Target, the lactose/cellobiose-specific IIB subunit of a Clostridium phosphotransferase system: MKIVLVCLNGMSTGDLVNKMNKISIEKNLDLDITGVGYTDIVKEIDGASVILLGPQVKHYIRKVREMAEPKEIPVQIIDHITYGMRNADKVIDLALNIAKK

Starting nanobody, numbered sequentially along the chain: QVQLQESGGGLVQAGGSLRLSCAAAGRVSELRWMGWFRQAPGKEREFVGTMMRSNGVTYYADSVKGRFIISRDNAKNTVYLQMNSLKPEDTAVYYCAAALKSSRVIERNTYWGQGTQVTVSS

Predicted complex (target, then binder):
């Protein structure tokens, strides 16, 4: 299952993505978590089961949904506390709940 | 399609060392990670460690951290598990595992080797 995490930039998102991939591997969840900036969503949207927005890019949600809805890909914003704490377990639970799995 | 071949298992005394190898063949350019799991008799398969393909970052289970080291040979598409300070509780069948990049296919993208026995005595 492919999860696309949309962020403003760089290093802070990489830490959450790394934690999520670690949990997926350890628990044998078969998840593929990829972090991208807004402009690179088109490169990763194919095959995505869910798109999650970090709170700093929440203002893009309408534009992201316009790309995702024709492909039946659900889009949700990660709440500020969960994202700020890098709570990888909670972000995985969010993704699995909205992807119907 | 990825085929995984483990080697290097065997019998070793407690406190000893052993090095496992896992060679990957097939669609190796699409690998995301390669790593190791183990299954002791009567237990569920448990995570040991993994290495991410893209950046070489490693993760380990707490039970092996500091004793086991994963390394790679990219030219041979091979990962190694150096097991040091071995304990009787490390006795298990060790499985190589690898994942391909996800697709929209329902099937899992994780592949497993056949396993190699590691027995730590005394």

Every structure and effect described here comes from computational prediction, not from measurement.

## Variant 1: R32Y and R108L

In the nanobody's CDR1, R32 formed a salt bridge with target D32 and hydrogen bonds to N21 and the L31 backbone. R108, in CDR3, hydrogen-bonded to target N28 and lay against D30. With R32Y and R108L, predicted affinity fell sharply. The variant could not be placed reliably, perhaps because two positive charges had been removed from beside target aspartates. The starting design remained the incumbent, the best design so far.

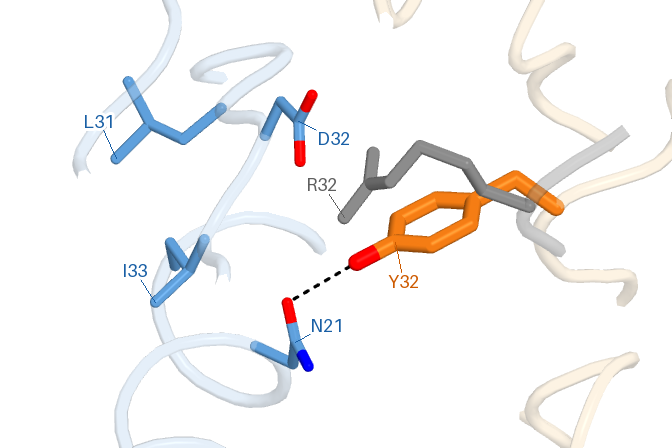
R32Y is shown by target N21, L31, D32 and I33, with the old side chain gray, the new one orange and target residues blue. Here and below, any dashes link polar atoms that lie close in one sampled model; the description keeps to bonds found in a majority of the models.

## Variant 2: S102D and N109Y

Both mutations lay in CDR3, where S102 touched target M1, K2 and D32. The backbones of S102 and N109 hydrogen-bonded to target D32 and D30, respectively. Predicted binding was far weaker, and no dependable pose emerged. An aspartate beside target D32 may have been repelled, although the bulky tyrosine could also have been responsible.

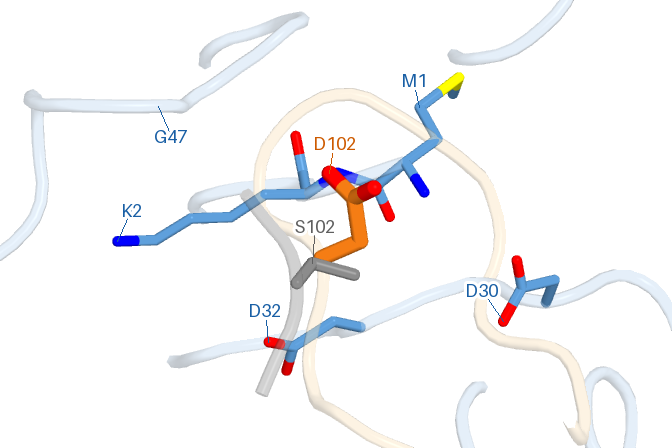
S102D is overlaid on the earlier design's pose, near target M1, K2, D30, D32 and G47.

## Variant 3: Y59W and S103H

Y59 in CDR2 rested on target K22, while S103 in CDR3 only grazed G47. The pair of mutations was predicted to strengthen binding, and this variant became the incumbent.

W59 spread across target K22, I25 and E26 and hydrogen-bonded to E26, whereas H103 merely brushed D46 and G47. Nanobody T110 gained a backbone hydrogen bond to target D30, and W112 met N28. Nanobody F37 lost target I25, and R104 lost its hold on G47 and K71. Broader coverage of the helix by tryptophan was a plausible explanation, though neither mutation was tested alone.

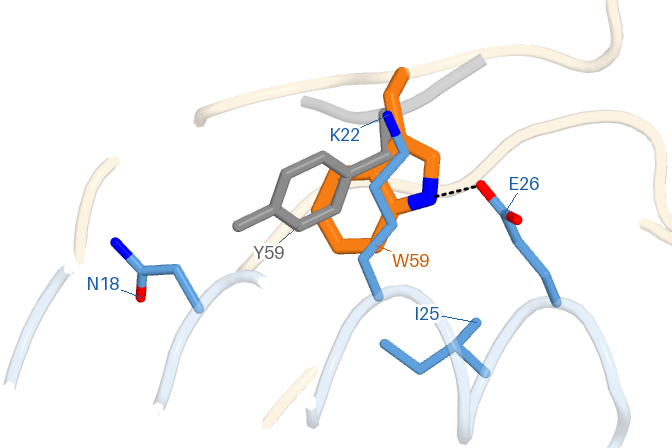
Y59W is shown with target N18, K22, I25 and E26.

## Variant 4: S102Y and R108D

In the incumbent, S102 touched target K2 and D32, and R108 only skimmed D30. Predicted affinity fell with these mutations. Y102 kept the backbone hydrogen bond and added contacts with target M1 and G47, but D108 put a negative charge near D30. The new T110 and W112 contacts also disappeared, suggesting that repulsion may have loosened this end of CDR3.

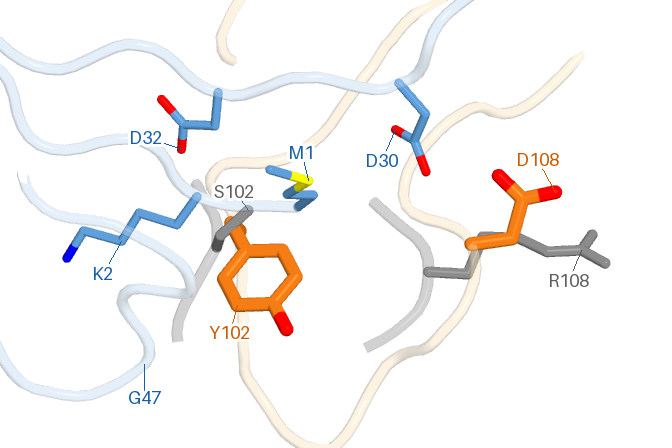
S102Y and R108D appear with target M1, K2, D30, D32 and G47.

## Variant 5: R32K and S102A

These mutations replaced the arginine linking target N21, L31 and D32, and the serine against K2 and D32. Together they were predicted to impair binding. A102 preserved the serine's contacts. K32 kept the salt bridge and the bond to target N21, but exchanged the L31 backbone for that of I33. Lysine may have been an imperfect substitute for arginine's broad, flat hydrogen-bonding group.

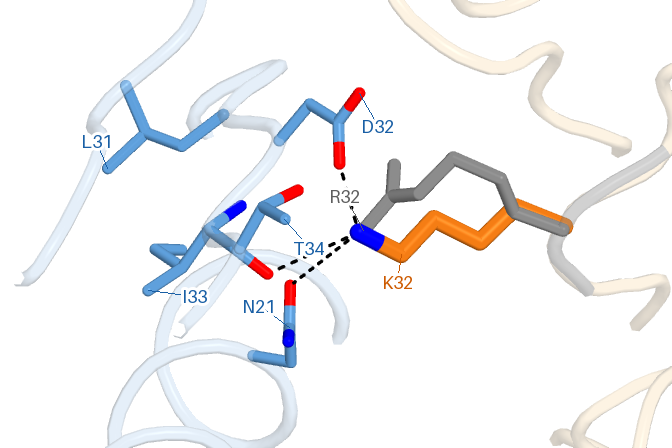
R32K is shown among target N21, L31, D32, I33 and T34.

## Variant 6: S102A and V105G

S102, still against target K2 and D32, again became alanine, while V105 in CDR3, which touched target G47, became glycine. Predicted binding was stronger, and both mutations joined the incumbent.

A102 kept the same contacts, G105 made no lasting ones, and nanobody R104 came near the like-charged target K71. The contacts did not explain the gain, though glycine might have eased the loop's conformation. Alanine's acceptance here pointed to R32K as the likelier liability in variant 5.

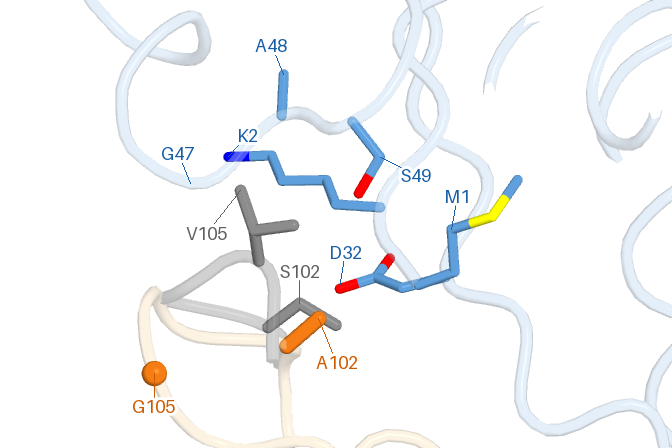
S102A and V105G are shown near target M1, K2, D32, G47, A48 and S49.

## Variant 7: V57I and I106K

Neither V57 in CDR2 nor I106 in CDR3 had a persistent target contact. Mutating them left predicted affinity essentially unchanged, so the incumbent stayed. The new side chains also remained clear of the target. Nanobody W59 reached target N21, and R104 traded its proximity to K71's charge for a bond to that residue's backbone, with no evident net benefit.

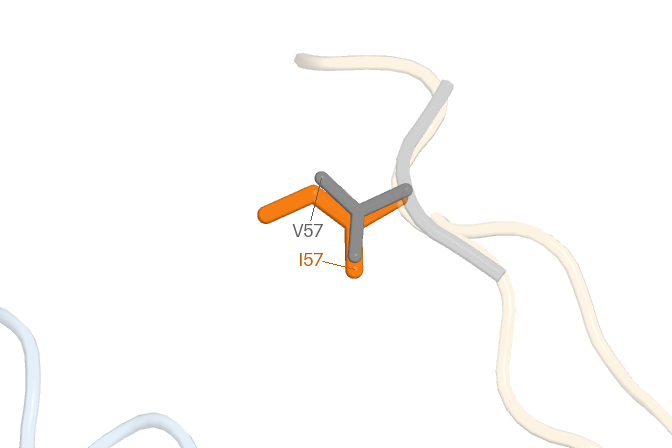
V57I is shown with no target residue close enough to draw.

## Variant 8: R32K and T110I

The lysine mutation at R32, the partner of target N21, L31 and D32, was now paired with a change at CDR3's T110, which bonded to target D30 through both side chain and backbone. The combination was predicted to destabilize the complex severely.

K32 retained the salt bridge, but bonded to target I33 and T34 instead of N21 and L31. I110 touched D30 with neither hydrogen bond. Isoleucine has no hydroxyl to offer an aspartate, which probably compounded the disruption around K32.

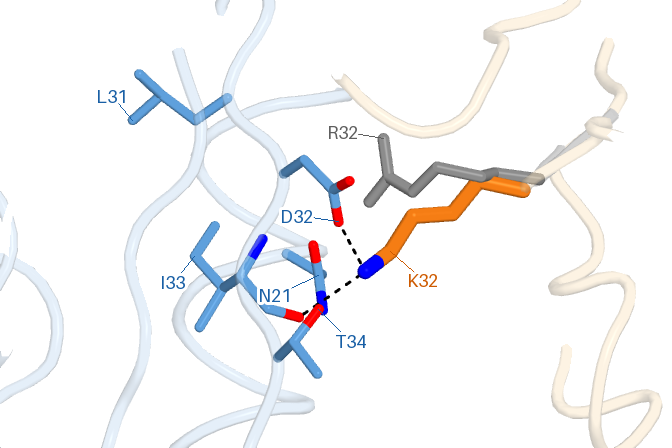
R32K appears alongside target N21, L31, D32, I33 and T34.

## Variant 9: A102V and T110I

A102 sat against target K2 and D32, and T110 held D30 through its two hydrogen bonds. With valine and isoleucine in their places, predicted affinity dropped steeply and the pose became uncertain. A second large loss involving T110I suggested that the hydroxyl mattered, although a branched side chain at 102 might also have fitted poorly.

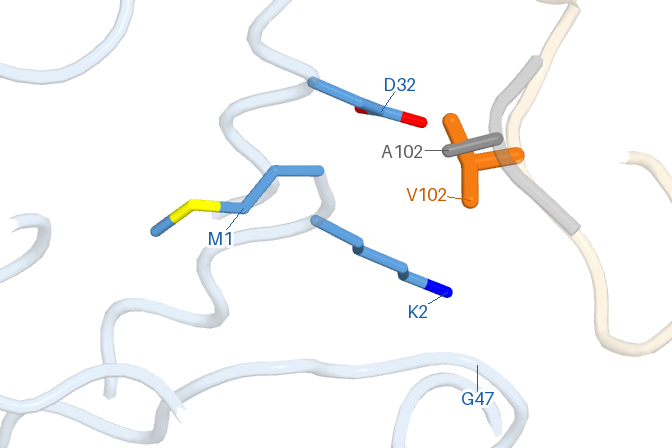
A102V is shown with target M1, K2, D32 and G47.

## Variant 10: T50D and W59S

In CDR2, T50 touched target I25, and W59 covered K22 and I25. Predicted binding was much weaker after these mutations, with no reliable binding arrangement. Placing a charge beside isoleucine while removing a large aromatic ring probably spoiled this hydrophobic patch.

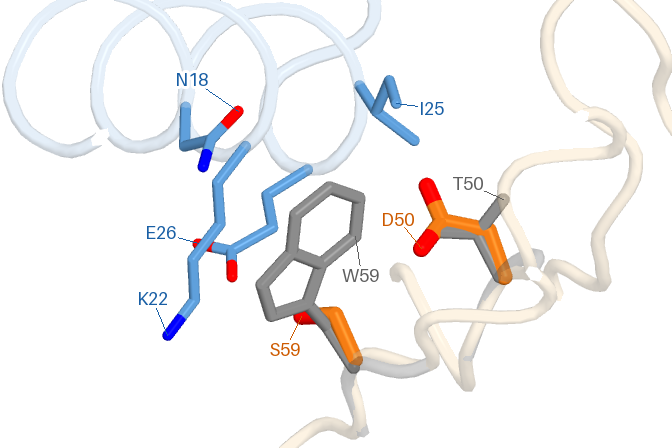
W59S and T50D are superimposed on the earlier design's pose, beside target N18, K22, I25 and E26.

## Variant 11: W33V and A102N

Nanobody W33, in CDR1, also leaned on target I25, while A102 met K2 and D32. The mutations were predicted to weaken binding greatly, and the variant's position was unresolved. Valine may have been too short to cover I25, or asparagine ill-suited to the alanine's site.

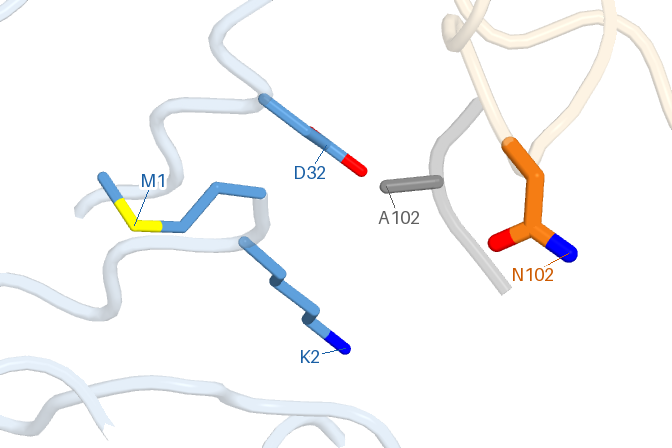
A102N is shown near target M1, K2 and D32.

## Variant 12: R32F and R108I

R32 still linked target N21, L31 and D32, whereas R108 had only a glancing contact with D30. Predicted affinity fell markedly. F32 lay against target N21 and D32 without the salt bridge or hydrogen bonds. I108 touched target M1 and D30, and nanobody N109 lost its backbone bond to D30. Nonpolar contact apparently could not replace the polar network.

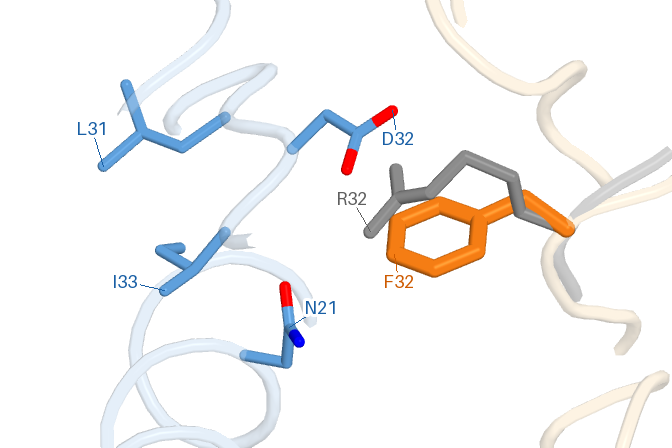
R32F is shown among target N21, L31, D32 and I33.

## Variant 13: V57I and T58K

Neighbors V57 and T58 in CDR2 made no sustained contact with the target. With these mutations predicted affinity rose, and the variant became the incumbent.

I57 brushed target N18, K58 stayed clear, and nanobody W59 gained contact with N18. The pair may have helped indirectly by positioning the tryptophan. V57I had brought no gain alongside I106K, which hinted at a role for T58K without isolating it.

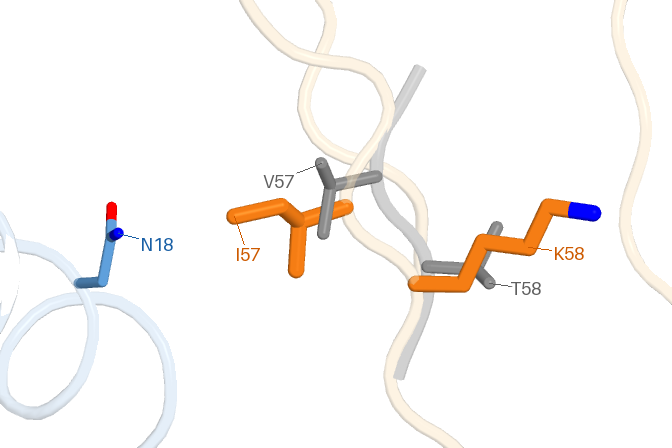
V57I and T58K are shown with target N18.

## Variant 14: W33M and A102K

Nanobody W33, against target I25, became methionine, and A102, against K2 and D32, became lysine. This pair was predicted to impair binding severely and yielded no trustworthy pose. Flexible methionine may have replaced the ring poorly, and lysine may have been repelled by target K2. Since both W33 variants also changed position 102, the two effects could not be separated.

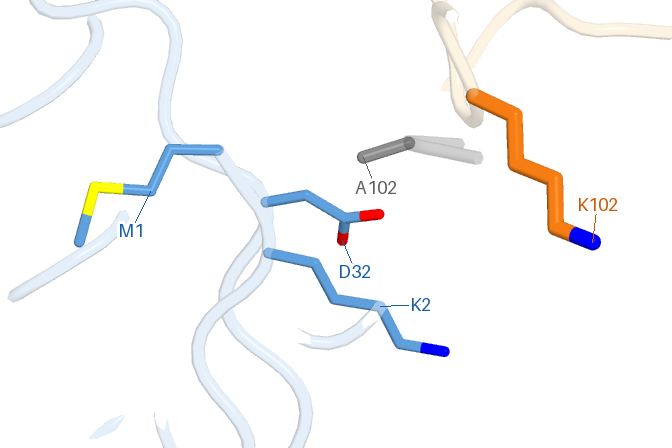
A102K appears beside target M1, K2 and D32.

## Variant 15: K101F and R104L

In CDR3, K101 formed a salt bridge with target E44 while lying near the like-charged K2, and R104 lightly touched G47 and K71. Predicted binding was weaker. F101 only grazed target D32, L104 settled against G47, and nanobody W112 lost target N28. Losing the salt bridge may have outweighed any relief from repulsion.

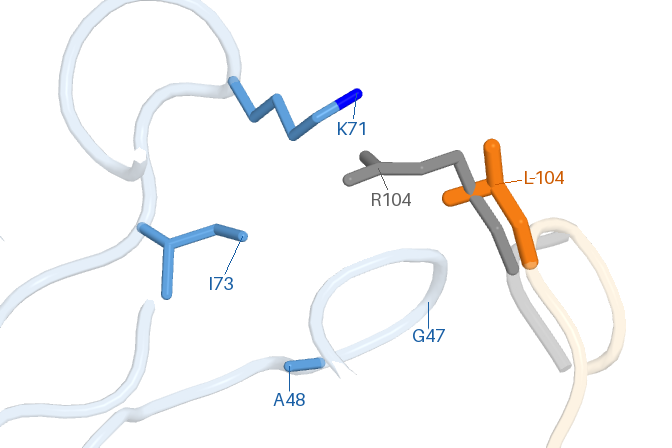
R104L is shown with target G47, A48, K71 and I73.

## Variant 16: M52L and N55L

These CDR2 residues made only faint contacts, M52 with target I25 and N55 with N18. Replacing both with leucine was predicted to destabilize the complex greatly. L52 still skimmed I25, and L55 had no consistent contact. Such small differences did not account for the loss, which might have reflected a change in loop shape.

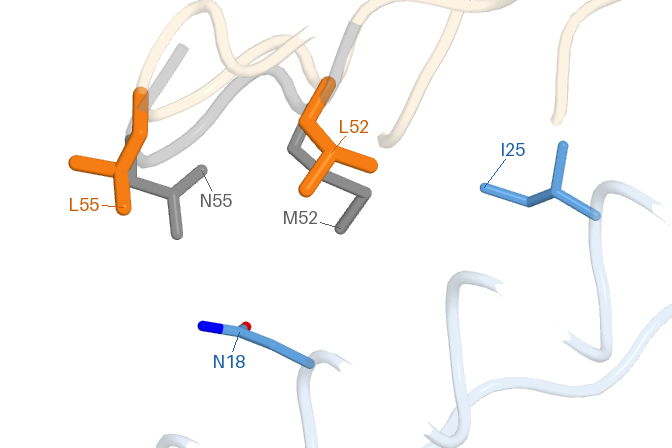
M52L and N55L are shown with target N18 and I25.

## The resulting design and the target's preferences

Variant 13 was the best overall, carrying V57I, T58K, Y59W, S102A, S103H and V105G. Its interface was modelled with confidence, and its predicted binding was far stronger than that of the starting design.

Final sequence: QVQLQESGGGLVQAGGSLRLSCAAAGRVSELRWMGWFRQAPGKEREFVGTMMRSNGIKWYADSVKGRFIISRDNAKNTVYLQMNSLKPEDTAVYYCAAALKAHRGIERNTYWGQGTQVTVSS

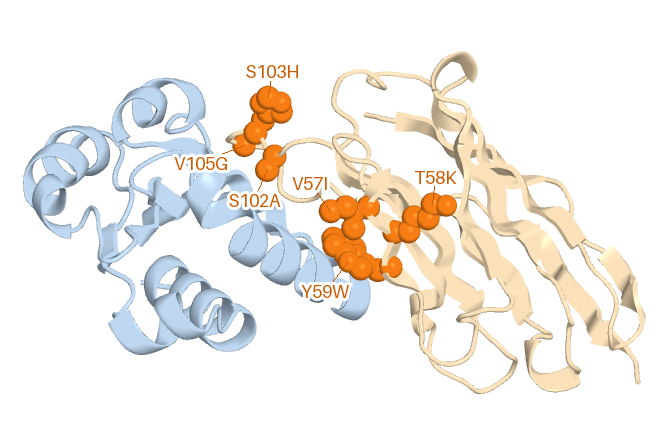
The final complex is shown with the target pale blue, the nanobody pale orange and the side chains that differ from the start as orange spheres.

The predictions favored broad, largely aromatic coverage of the target helix around I25, supplied by nanobody W33, F47, T50 and W59, with W59 extending over target N18, N21 and K22. Beside this patch they favored arginine at nanobody position 32, bridging target N21, L31 and D32. In CDR3, the preferred arrangement had a small residue at 102, backbone hydrogen bonds from A102 to target D32 and from N109 and T110 to D30, and a hydroxyl at 110. Nanobody K101 paired with target E44, and framework W112 rested on N28.

Although all the evidence came from paired mutations, the predictions argued against replacing R32, even with lysine, shrinking the tryptophans around target I25, enlarging position 102, or placing acidic side chains near target D30, D32 or I25. They also disfavored trading polar partners for hydrophobic bulk, and changing lightly contacting loop residues such as M52 and N55 on the assumption that they were dispensable.